# Substitutions in a nanobody against a Pontibacter response regulatory domain

Target, a response regulatory domain-containing protein from Pontibacter (possibly one domain of it): MYKLKHILIIDDDQINSLFSQIILEDADVSSLVSTCQSVPEALDFLRAAETMEETPFPDLILLDISMPSMDGFDFLDRYYALGYNARHKTFISMFTSYDEQDLLQRARKYEVVVGFITKPLSIPTLNSILALQDSTRAENNLP

Starting nanobody (VHH): DVQLQASGGGSVQAGGSLRLSCVASQNIEVFFNMGWYRQVPGSQRERVALIGGDTTDYAGSVEGRFTISRDNAKNSIYLQMNNLKPEDSAVYYCRAALDAVYWGQGTQVTVSS

In silico complex, binder last:
């Protein structure tokens, strides 16, 4: 019986965040599902998670691209600048509408980004999360 | 299940060149990105080069000397390494991302003074 420890959803759309949380919890793919509605909130959340034993650092982040003020790429740049990519084995999936292919191509250069999930979450997109469960369980990074 | 097989390592004098190859067990066009990483014993694995879609990215220490490329027909990516330096000596790994991360076995590169 293996599942993710912690999924973090970063999306400024509160309705989509709640819907996504319910679907993930009903599917029982993660022990904890958290949401943040902005990049500053998400960065504060990650800082706290790194230092607290009660909240494990996320092993999967669903990251919205298009958010006002600071977007998903601003989050990624700060994530790298803070060194989280080196200290944690978190996977990031972009969580966005499929009609912005140029933006999605830009995400391909970030090594922590392993794919994308189209909004809204659905049974087919849960298959991608189940694939991450298998990788996390079987993950032994070679030396 | 994705399998990656890296090859092309070896020993070379400083200033020399090597070309690494990584063959995937499936069509590489489906991967979100692929890349080359290297590791010196006792250190963390570091990114050397990444290719995804039409985008490439390089570590600053190798930019201008190394070139990542791909051949979709051969399900392969390559790392052309020119003007090699002793500090480039490491085990080099191929990596692919498709909703999960897959690693190849390493290939040793040794650059002597």

The site centers on target residues 108–116, which run from a helix through a loop into a strand, with neighboring F91 and the C-terminal region. In the starting design, nanobody CDR1 and CDR3 meet the strand, CDR2 lies against target K109, and the framework contacts target E111, L142 and P143. Numbering is sequential along each chain and follows no antibody scheme.

All structures and effects on binding are a prediction model's estimates, not measurements. Each candidate is made from the best design so far and compared with it.

## D99N and A100G

In CDR3, D99 hydrogen-bonds to target S128 and, backbone to backbone, to V114. A100 grazes target V114, A131, L132 and S135. Predicted affinity increases with D99N and A100G, and both are carried forward.

N99 keeps the V114 bond and trades the S128 bond for one to the target F116 backbone, while nanobody V101 gains contact with target V114. An amide can donate hydrogen bonds, unlike a carboxylate, and glycine frees space, but this candidate cannot separate the two effects.

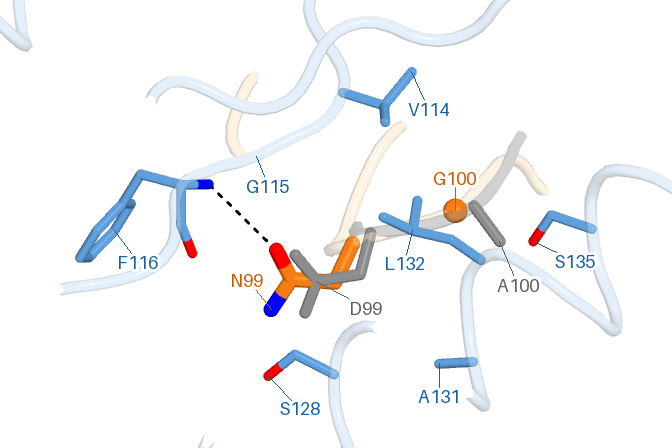
D99N and A100G near target V114, F116 and S128, with old side chains gray, new ones orange and target residues blue. Throughout, dashed lines are the polar contacts of just the one model drawn; some don't hold up in repeat predictions, and the text doesn't count them.

## T55N

T55 in CDR2 rests against target K109. With T55N, the candidate ranks about level, so threonine stays. N55 retains that contact and adds a hydrogen bond to the target Q105 backbone. At the interface edge, this bond may simply replace one to water.

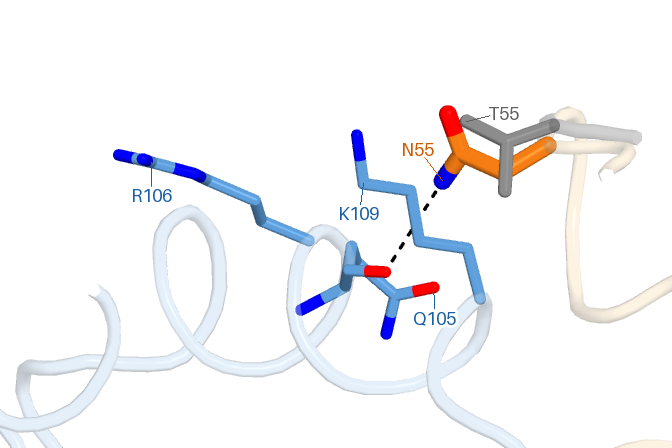
T55N beside target Q105, R106 and K109.

## N33D

N33 in CDR1 hydrogen-bonds to the backbone of target R108 and V113. N33D causes a large decrease in predicted affinity and is discarded.

D33 only brushes target R108. Although nanobody N99 gains a bond to target S93, F31 loses its bond to target R108, and R47 loses its salt bridge to target E111. The site probably needs the amide's donor group, which aspartate lacks despite its similar shape.

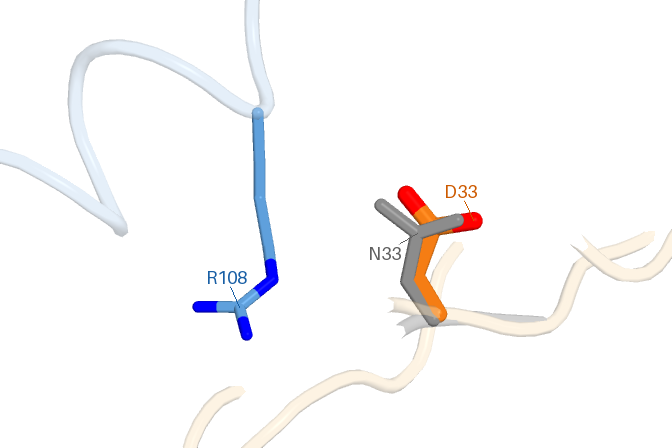
N33D near target R108, with the old binder superimposed on the new pose.

## G52N and V101I

G52 in CDR2 lightly contacts target R108. V101 in CDR3 sits against target F91 and V114, and its backbone bonds to S135. Together, G52N and V101I score far below the best design so far, and neither is kept. The model cannot place this candidate reliably. Both substitutions add bulk, and either could be responsible.

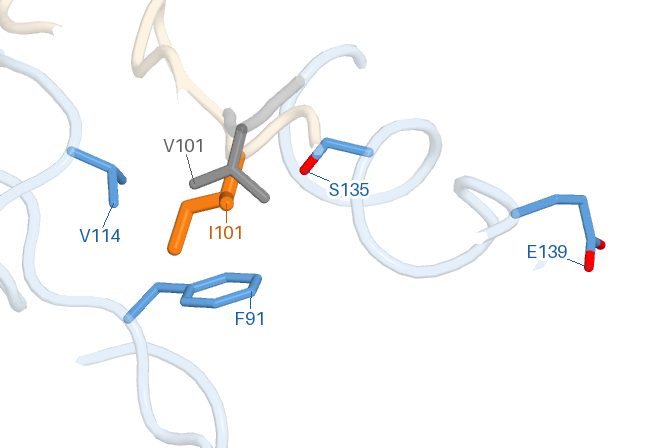
V101I among target F91, V114, S135 and E139.

## F32W

F32 in CDR1 lies against target L104, A107, R108 and V113 through F116, with a backbone bond to R108. Predicted affinity is essentially unchanged by F32W, which is not adopted. W32 preserves these contacts and bonds to the target V113 backbone, but nanobody N33 loses its own bond there. The gain and loss may cancel.

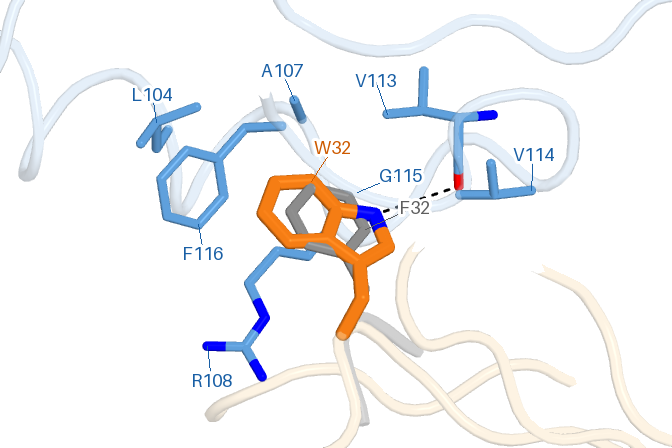
F32W against target L104, A107, R108 and V113–F116.

## F32V

F32V replaces the same ring, which spans the target's helix and strand, with a short branched side chain. The candidate ranks better and becomes the best design so far.

V32 contacts target R108, V113, G115 and F116 but does not reach L104 or A107. Nanobody L50 loses contact with target K109, while G100 gains a backbone bond to target V114. Valine's compact shape may let CDR3 settle more closely against the strand.

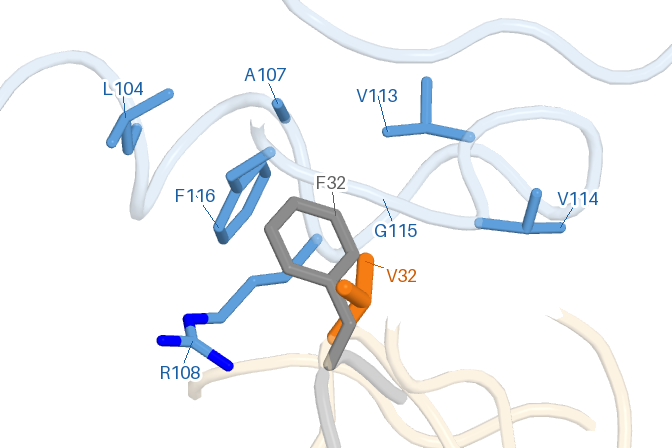
F32V with target L104, A107, R108 and V113–F116.

## G52E

G52 makes only glancing contact with target R108 and K109. The G52E candidate ranks far worse and is dropped. No reliable binding mode emerges, although glutamate might seem suited to these basic neighbors. Both candidates with a side chain here fare badly, suggesting that the position needs glycine's small size or backbone freedom.

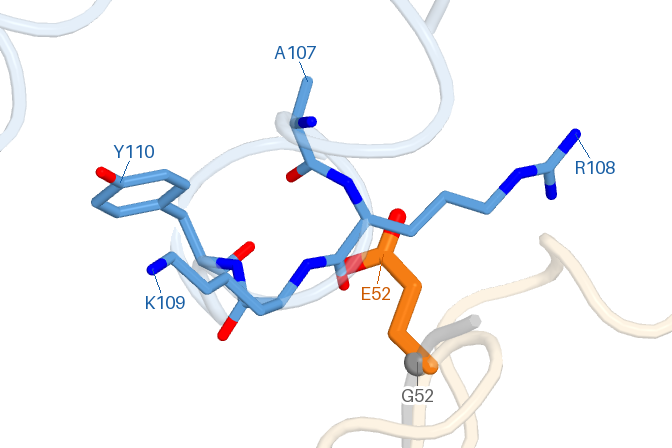
G52E near target R108 and K109, with the variant superimposed on the earlier design's pose.

## N99F

N99 bonds to the backbone of target V114 and F116. Predicted affinity decreases with N99F, so asparagine remains.

F99 keeps the V114 bond and lies against target G115, F116, S128 and L132, and nanobody V32 and L50 regain contacts. However, the bond to F116 disappears, and nanobody G100 and V101 lose their hold on target V114. Added nonpolar contact apparently does not compensate for poorer pairing with the strand.

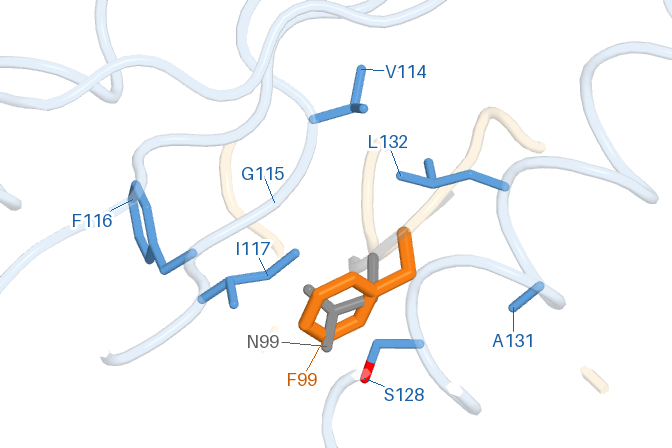
N99F near target V114–F116, S128 and L132.

## V32L

V32 nestles against target R108, V113, G115 and F116. V32L scores far below it and is rejected. L32 contacts target V113 through G115 but no longer R108 or F116, and nanobody N33 loses a bond to the target Y110 backbone.

Size alone cannot explain this, since larger aromatic residues are tolerated. Shape may matter more, as leucine branches farther from the backbone than valine and lacks a flat ring.

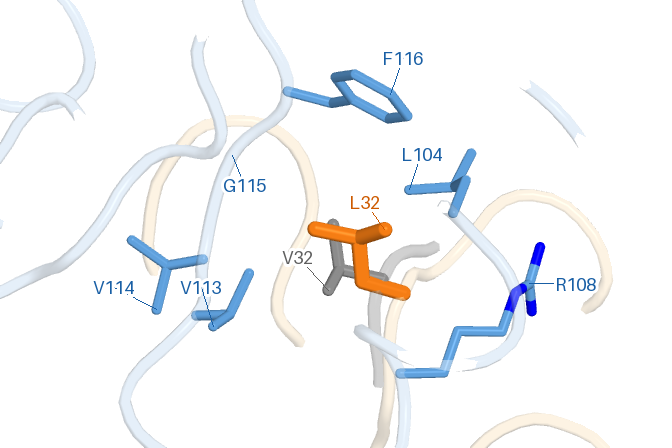
V32L beside target R108 and V113–F116.

## L98N

L98 in CDR3 has marginal contact with target V114. Predicted affinity increases with L98N, and the substitution is carried forward. N98 touches the same residue just as lightly, so the contacts do not explain the gain.

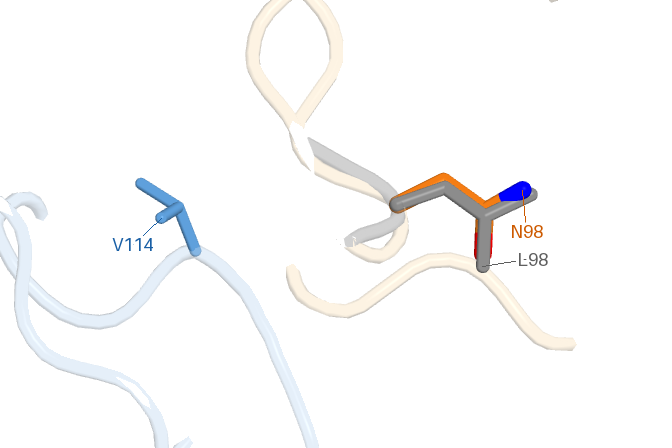
L98N next to target V114.

## N99E

N99E places a longer, acidic side chain where asparagine bonds to the backbone of target V114 and F116. The candidate ranks far worse and is set aside.

The pose shifts, both bonds vanish, and E99 merely skims target V114 and L132. Like aspartate and phenylalanine, glutamate has no side-chain donor, and its length and charge may further disturb pairing with the strand.

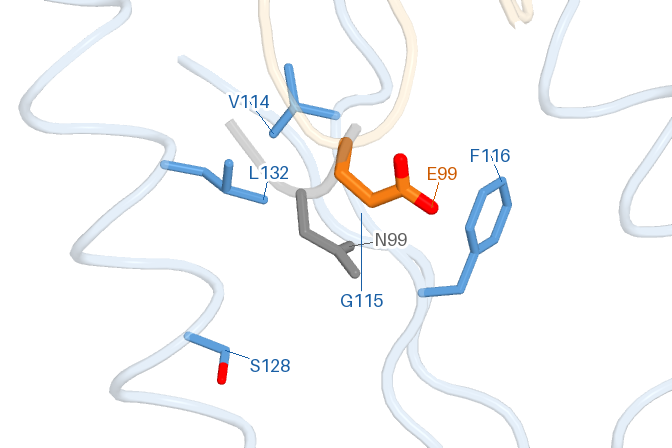
N99E near target V114, F116 and L132.

## G100N

G100 forms a backbone-to-backbone hydrogen bond with target V114. Predicted affinity decreases sharply with G100N, and glycine is retained. N100 contacts target A131 and bonds to S135, but the V114 bond is gone. A side chain against this helix may hold the loop away from the strand.

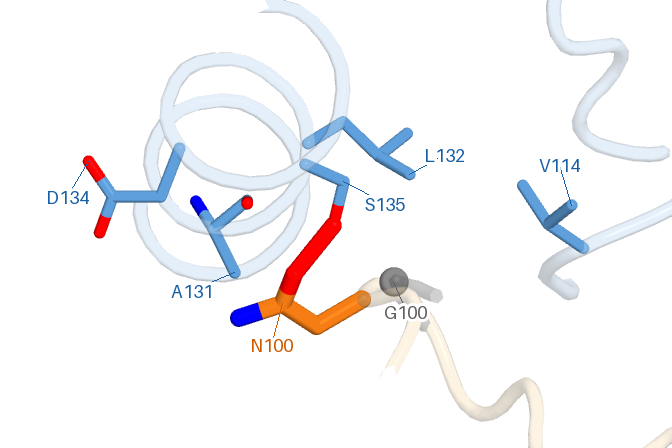
G100N among target V114, A131, L132 and S135.

## G100A

G100A restores the starting alanine at the position whose backbone bonds to target V114. This candidate scores below the best design so far and is not kept.

A100 loses the bond and only grazes target V114, A131, L132 and S135. Even a methyl group seems to hinder the fit. This isolates a benefit of glycine in the current background, though the separate contribution of D99N remains unknown.

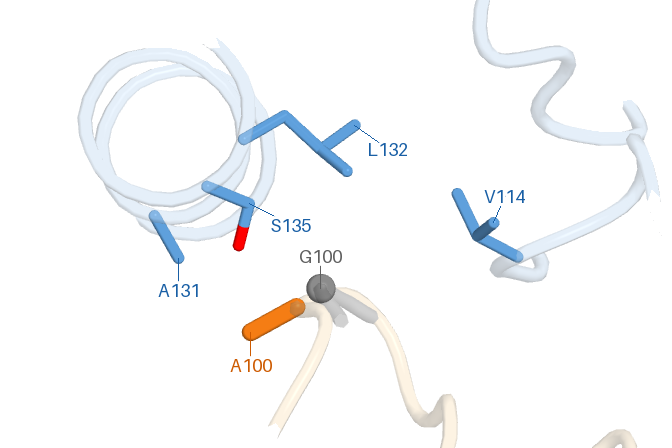
G100A among target V114, A131, L132 and S135.

## R95H

R95, at the base of CDR3, hydrogen-bonds to the target E111 backbone. R95H ranks far worse and is discarded. The modelled complex is too uncertain for its contacts to be read. Histidine is shorter and mostly neutral, so it probably cannot match arginine's reach toward this acidic loop residue.

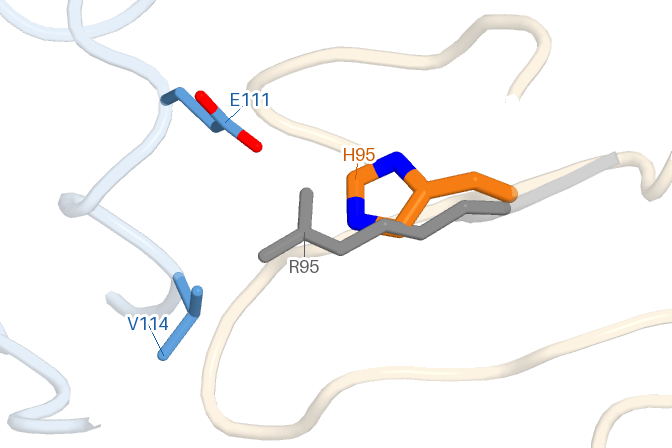
R95H near target E111 and V114, with the variant superimposed on the earlier design's pose.

## N33L

N33 now bonds to the backbone of target R108, Y110 and V113. A large decrease in predicted affinity follows N33L, so asparagine stays. The model finds no dependable placement for the nanobody. Leucine is roughly similar in shape but, like aspartate, cannot donate a side-chain hydrogen bond, which points again to the amide.

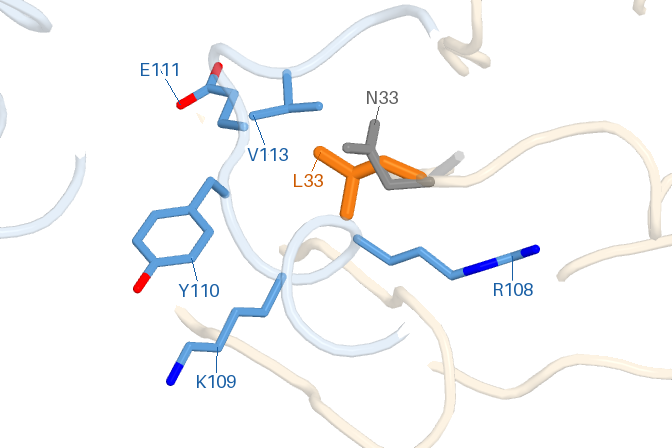
N33L near target R108, Y110 and V113, with the variant superimposed on the earlier design's pose.

## V30Q and V32K

In CDR1, V30 brushes target R108, while V32 lies against target R108 and V113 through F116. Combined, V30Q and V32K score far below the best design so far, and neither is adopted. The binding mode is unresolved. Lysine could be unfavorable on a largely nonpolar patch beside an arginine, but its effect cannot be separated from that of V30Q.

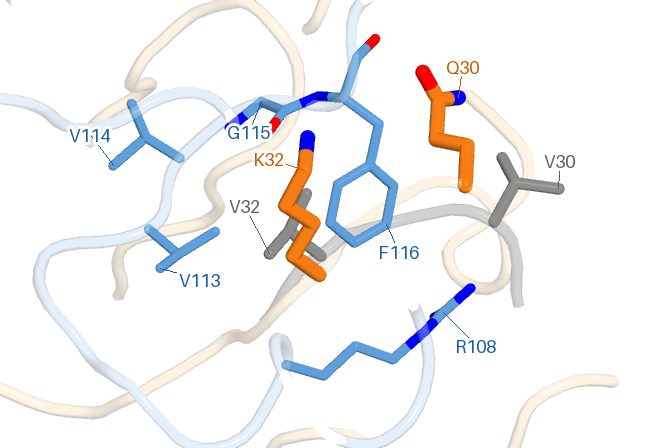
V30Q and V32K near target R108 and V113–F116, with the variant superimposed on the earlier design's pose.

## The resulting design

The best design overall carries F32V, L98N, D99N and A100G. It ranks far better than the starting nanobody, and its interface is predicted with confidence.

Final sequence: DVQLQASGGGSVQAGGSLRLSCVASQNIEVFVNMGWYRQVPGSQRERVALIGGDTTDYAGSVEGRFTISRDNAKNSIYLQMNNLKPEDSAVYYCRAANNGVYWGQGTQVTVSS

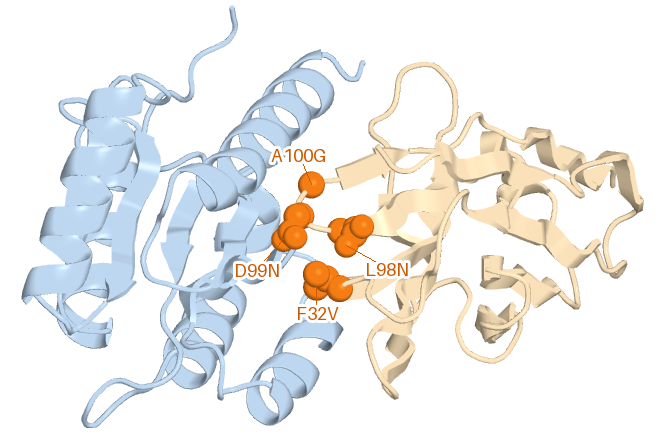
The whole final complex, with the target pale blue, the binder pale orange and side chains that differ from the start as orange spheres.

## What the predictions favor

The predictions favor a binder that satisfies the target's exposed backbone from R108 to F116. Nanobody N33 supplies an amide for target R108, Y110 and V113. N99 and G100 pair with the strand at target V114, and N99 also bonds to F116. Valine is the preferred side chain at nanobody position 32, over the largely nonpolar patch at target V113–F116, although aromatic rings are tolerated. Asparagine is preferred to leucine at position 98 for reasons that remain unclear.

Around this core, nanobody R95 bonds to the target E111 backbone, while Y37 and R47 engage the same residue through a hydrogen bond and a salt bridge. Nanobody V101 covers target F91 and V114, and W103 meets target E139 and L142. Of these positions, only 95 is tested alone, and it favors arginine over histidine.

The predictions argue against replacing the amides at nanobody positions 33 and 99 with acidic or hydrophobic groups, adding side chains at glycines 52 and 100, or placing leucine at 32. Extra contacts bring no predicted benefit when they come at the expense of hydrogen bonds to the target's backbone.